A minibinder against a uracil-DNA glycosylase superfamily protein

The starting design is an 83-residue minibinder that lays its second and third helices, and the loop between them, against a uracil-DNA glycosylase superfamily protein from Pseudomonadota.

Target: MQAGPTARLLIVGQAPSARVHASGVPWDDASGRRLRDWLALDAARFYDPGAVAIVPMGYCYPGRGGGGDLPPRRECAELWLPALLARLPAVELTLLIGGYAQRHFLGTARKAGLTETVAAFAEYAPGYLPLPHPSPRNTAWLQRNRWFEDRLLPHVRRRVQATLGAPSGVAP

Starting design: MSDFTVKVFRRFADSVKDPEQRRLKQNLVRRLEFMGKDAPMFLGFMMGIFEVFMESEEFRKFLRENVSKRDVRRIKRFLFGGQ

All complexes here are modeled, and the binding outcomes are predictions drawn from them, not measurements.

On binder helix 2, L24 and L28 rest against target P89, N27 and R31 hydrogen-bond to the nearby target backbone, and F34 meets target Y124 and Y128. The binder's loop follows target H104, F105 and T108. From helix 3, M41, F45 and V52 cover the target helix spanning L81 to R87, and binder E55 forms a salt bridge with target R87. Each variant is made from the best design so far, called the parent.

1. What happens to binding with V52->Y? It is predicted to get much weaker, so the parent stays. The valine sits against target A86 and R87, whereas the tyrosine variant has no reliable pose. A large ring may not fit where these helices meet.

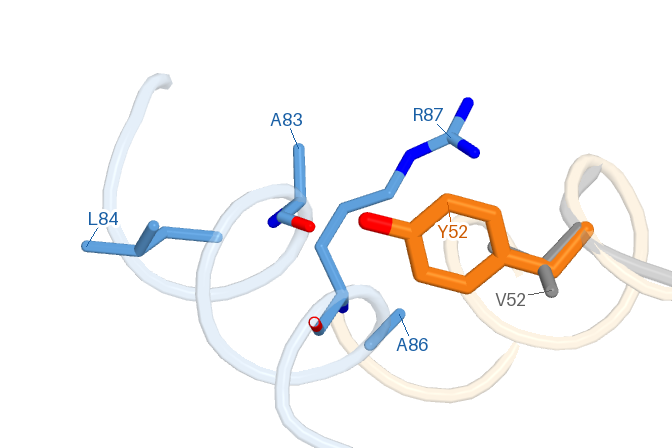
V52->Y laid onto the parent's pose, with the old side chain gray, the new one orange and target A83, L84, A86 and R87 blue. The close-ups each come from a single predicted structure, whose polar contacts are dashed; the text counts only contacts that most of the models share.

2. Does L24->K reduce affinity? No, predicted affinity rises greatly, and this variant becomes the parent. Leucine touches target P89 and A90; lysine keeps only P89. Elsewhere, binder G36 gains a backbone hydrogen bond with target F105, while binder N27 loses its bond to target V91 and binder F34 leaves target Y124. These mixed changes do not readily explain the gain.

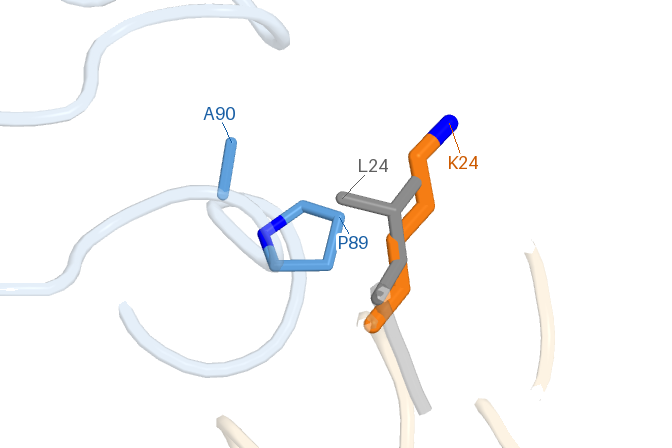
L24->K beside target P89 and A90.

3. Does P40->H weaken or strengthen the grip? It weakens the modeled grip sharply and is dropped. The loop proline lies against target H104, but with histidine the binder cannot be placed with confidence. Proline's compact, rigid ring may help shape the loop for this surface.

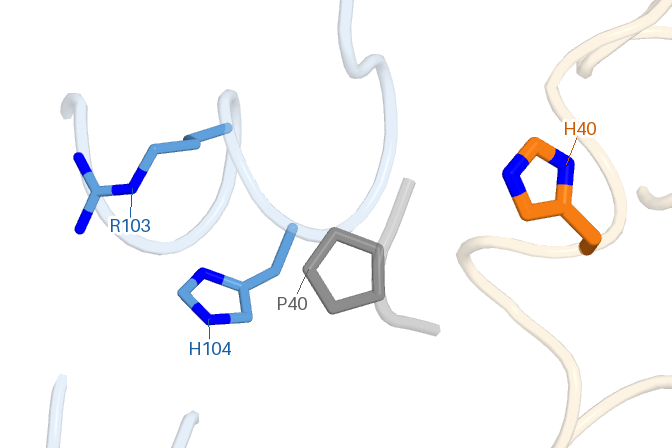
P40->H laid onto the parent's pose, near target R103 and H104.

4. What happens if we go with A39->G? Predicted binding gets weaker, so alanine stays. In the parent, this loop residue nestles against target F105 and L106; glycine only grazes target R103, H104 and G107. Binder N27 regains its bond to target V91, but losing the methyl group and loosening the loop probably cost more.

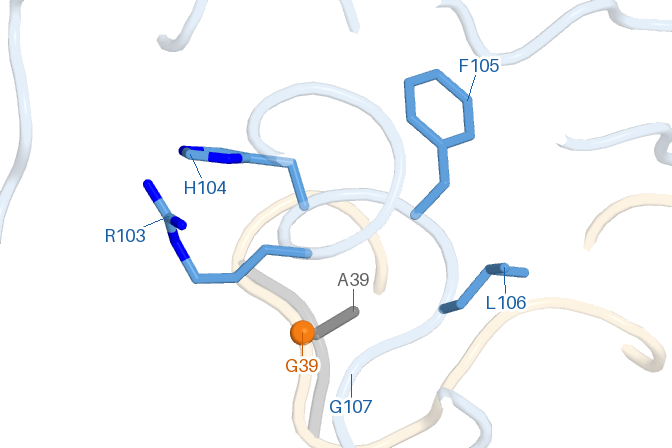
A39->G beside the target stretch from R103 to G107.

5. Does F45->L lower affinity? No, computed affinity seems steady, and the parent is retained. Either side chain reaches from helix 3 to target L85 and A86, suggesting that this patch needs nonpolar cover but not necessarily an aromatic ring.

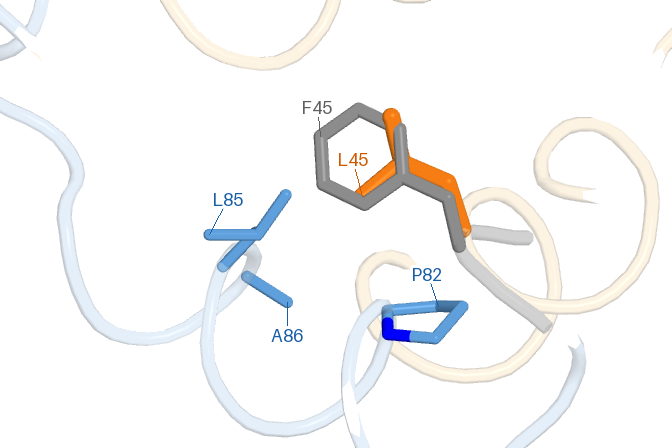
F45->L with target P82, L85 and A86.

6. Is the grip weaker or stronger with N27->E? Far weaker, by prediction, so asparagine stays. Its amide hydrogen-bonds to the backbone of target P89, while the glutamate variant finds no dependable pose. Glutamate is longer and lacks a side-chain hydrogen-bond donor, and its charge would likely sit poorly beside a backbone carbonyl.

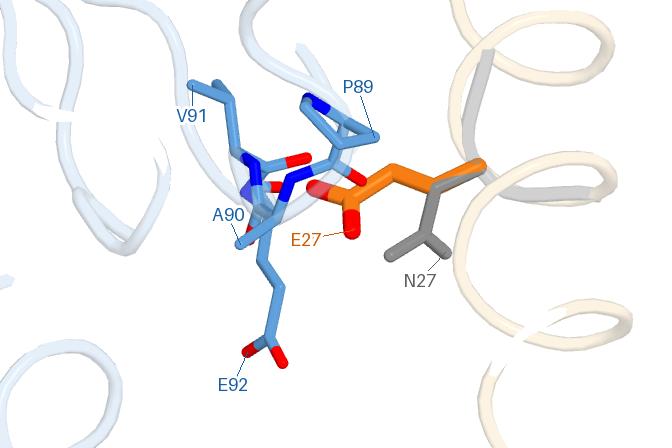
N27->E laid onto the parent's pose, near target P89, A90, V91 and E92.

7. How does binding respond to F45->Y? It is predicted to weaken greatly, and the parent stands. Phenylalanine covers target L85 and A86; with tyrosine the binder's placement is uncertain. Since leucine is tolerated here, the likely trouble is the added hydroxyl, which may be crowded or buried without a partner.

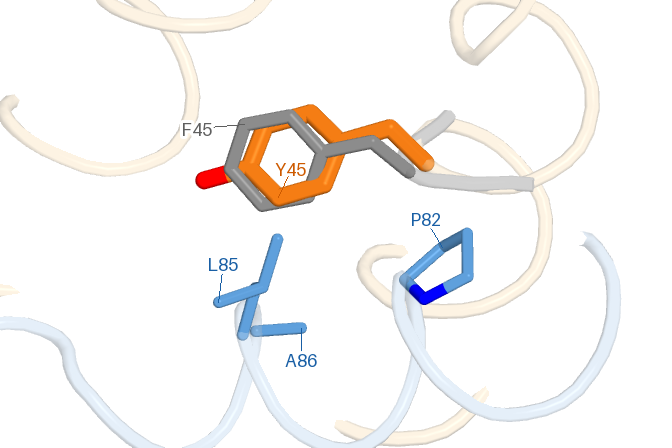
F45->Y near target P82, L85 and A86.

8. Does G36->P/K61->D reduce affinity? No, predicted affinity increases greatly, and both replacements carry forward. In the loop, proline trades glycine's backbone hydrogen bond with target F105 for packing against target L106. Binder N27 regains its bond to target V91 and binder F34 adds target Y124 and G127, while binder R31 loses a backbone hydrogen bond with target Y128. Position 61, on helix 4, has no lasting target contact before or after. A stiffer loop is a plausible cause, but neither replacement is tested alone.

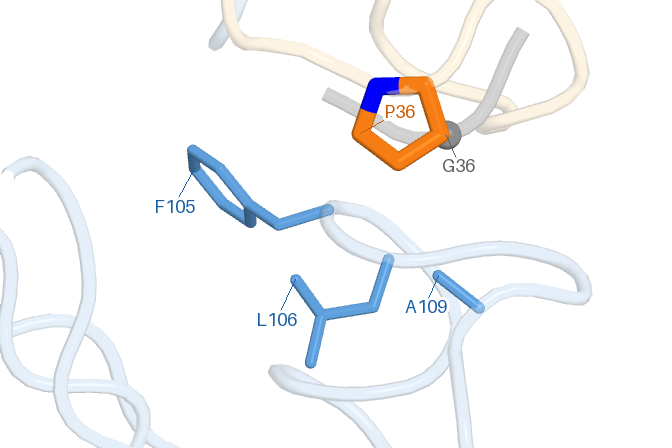
G36->P with target F105, L106 and A109.

9. Does K24->V loosen or tighten the grip? Neither: the modeled grip is essentially unchanged, and the parent keeps lysine. Both residues lean on target P89, and binder P40 picks up target E78. The positive charge at position 24 therefore appears dispensable.

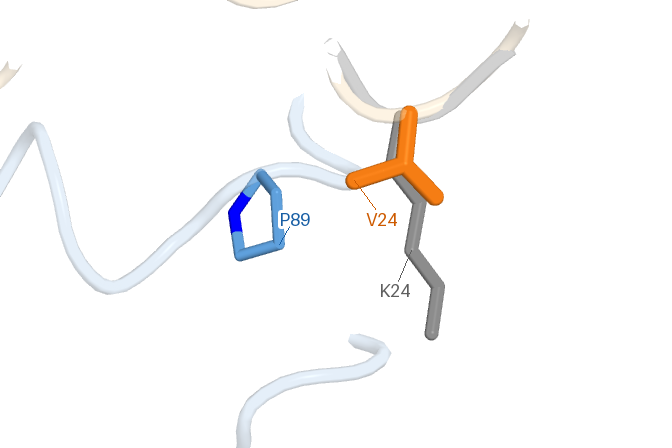
K24->V beside target P89.

10. What happens to binding with D38->G/V52->D? It is expected to get much weaker, so neither is kept. Loop residue D38 hydrogen-bonds to target T108, whereas glycine only brushes target G107. Aspartate at 52 gives up valine's packing against target A86 and R87 and scarcely reaches A86. Binder F34 also loses contacts, although binder R31 and M35 gain target Y128. Lost hydrogen bonds, lost nonpolar packing or both could be responsible.

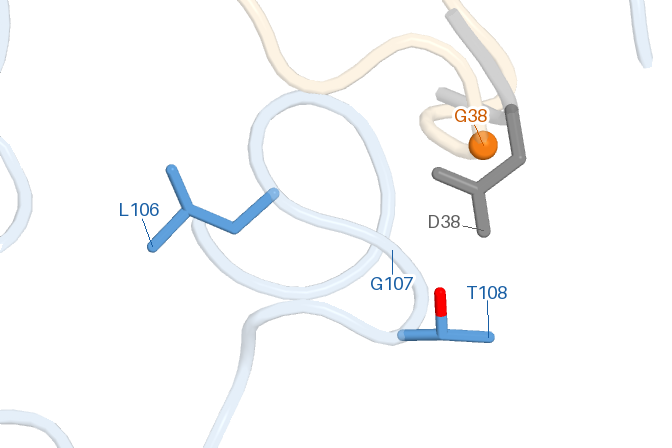
D38->G with target L106, G107 and T108.

11. Does P40->I/G44->R lower affinity? Yes, computed affinity decreases, and the parent stays. Isoleucine keeps the contact with target H104 and adds a backbone hydrogen bond to it. On helix 3, glycine hardly meets target P82; arginine lies against it and forms a salt bridge with target E78, but also approaches the positive target R74. Charge repulsion or the loss of proline's rigidity may outweigh the new bonds, though the two effects cannot be separated.

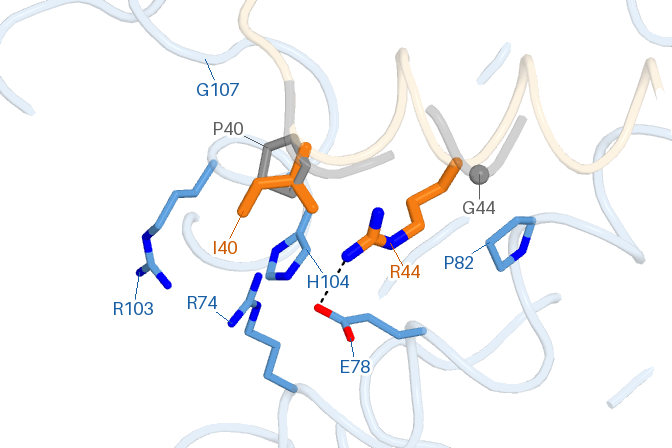
P40->I/G44->R with target R74, E78, P82 and H104.

12. Does R30->L weaken or strengthen the hold? It weakens the predicted hold severely and is set aside. This helix 2 arginine only skims target E92 and P126, yet the leucine variant has no trustworthy pose. Attraction to target E92 may matter, but such light contacts do not explain so large a loss.

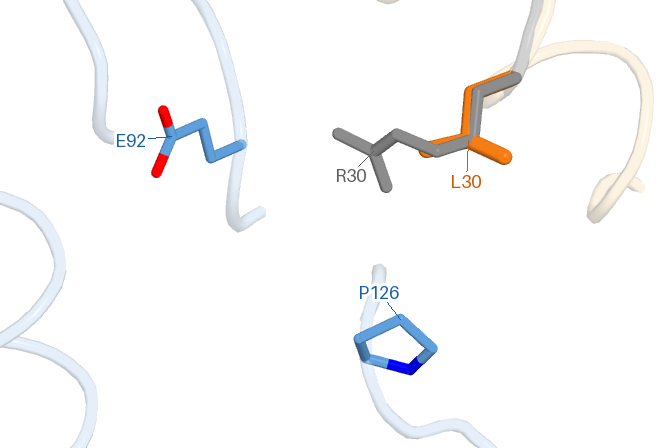
R30->L laid onto the parent's pose, near target E92 and P126.

13. What does L28->W do to binding? Modeled binding gets much weaker, so leucine stays. Leucine fits against target A86 and P89; tryptophan keeps P89 and hydrogen-bonds to the backbone of A86. Binder R31 gains a bond to target Y128, but binder F34 loses target Y124 and A125. The bulky ring may shift helix 2 enough to outweigh the added bonds.

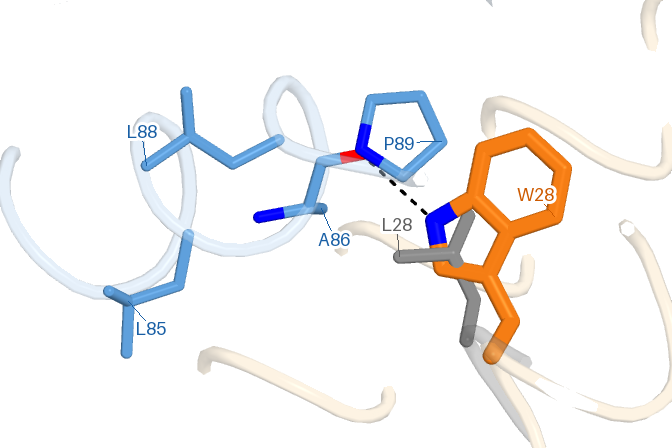
L28->W with target L85, A86, L88 and P89.

14. Does N27->Y reduce affinity? Yes, predicted affinity falls steeply, and the parent is unchanged. Asparagine bonds to the backbone of target P89 and V91, while the tyrosine variant has no convincing placement. Together with the glutamate result, this suggests that the site suits a small, neutral amide.

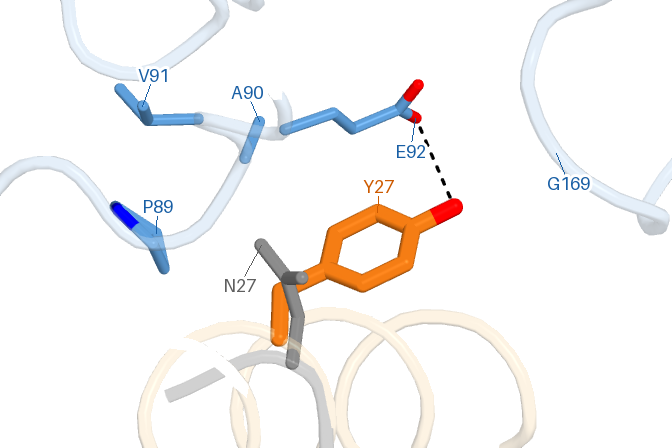
N27->Y near target P89, A90, V91 and E92.

15. Is the grip weaker or stronger with F34->R? Neither: the computed grip is about the same, and phenylalanine is retained. Its ring lies along the target from Y124 to Y128, while arginine touches only target P126. The contacts do not explain why so much packing can go at so little cost.

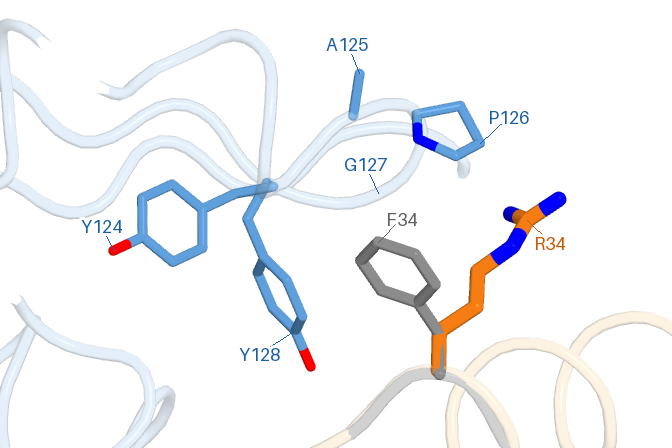
F34->R beside the target stretch from Y124 to Y128.

16. What happens if we go with K24->L? Predicted binding improves, and this variant becomes the parent. Leucine keeps target P89 and adds target A90, both nonpolar partners. Yet this reverses variant 2, where lysine ranks far higher. The parent has since acquired G36->P/K61->D, so the preference at position 24 seems to depend on the rest of the binder.

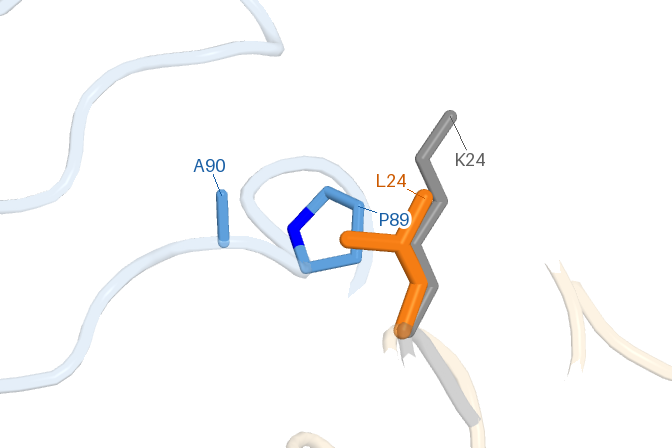
K24->L beside target P89 and A90.

Variant 16 is the best overall. It differs from the start only by G36->P/K61->D, has a confidently modeled interface and is predicted to bind far better.

Final design: MSDFTVKVFRRFADSVKDPEQRRLKQNLVRRLEFMPKDAPMFLGFMMGIFEVFMESEEFRDFLRENVSKRDVRRIKRFLFGGQ

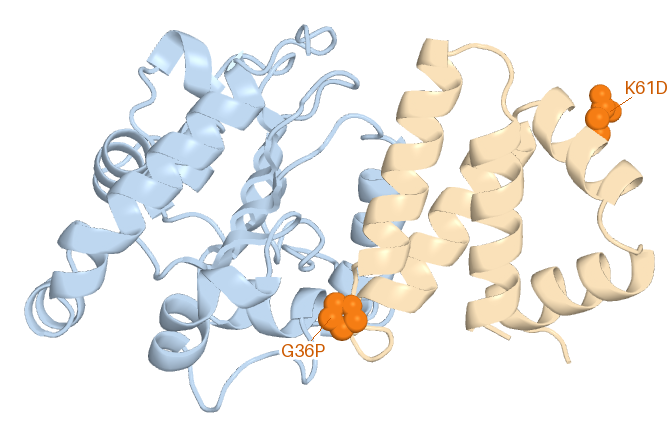
The final complex, with the target pale blue, the binder pale orange and the side chains that differ from the start as orange spheres.

Against this target, the predictions favor nonpolar side chains of fitting size over the stretch from L85 to P89: leucine at binder position 28, phenylalanine or leucine at 45, and valine at 52. They also favor asparagine at 27 to bond with the target backbone. Binder R31, M41 and E55 contribute contacts too, but are untested.

Along target H104 to T108, the favored binder loop has alanine at 39 and proline at 40. Support for binder P36 and D38, as for D61 outside the interface, comes only from paired replacements. Binder R30 is worth keeping despite its light contact, position 34 accepts phenylalanine or arginine, and the choice at 24 depends on context.

The predictions disfavor larger rings at 27, 28 and 52, glutamate at 27, glycine at 39, histidine at 40 and a hydroxyl on the ring at 45. An added hydrogen bond or salt bridge is not enough by itself to make a design rank higher.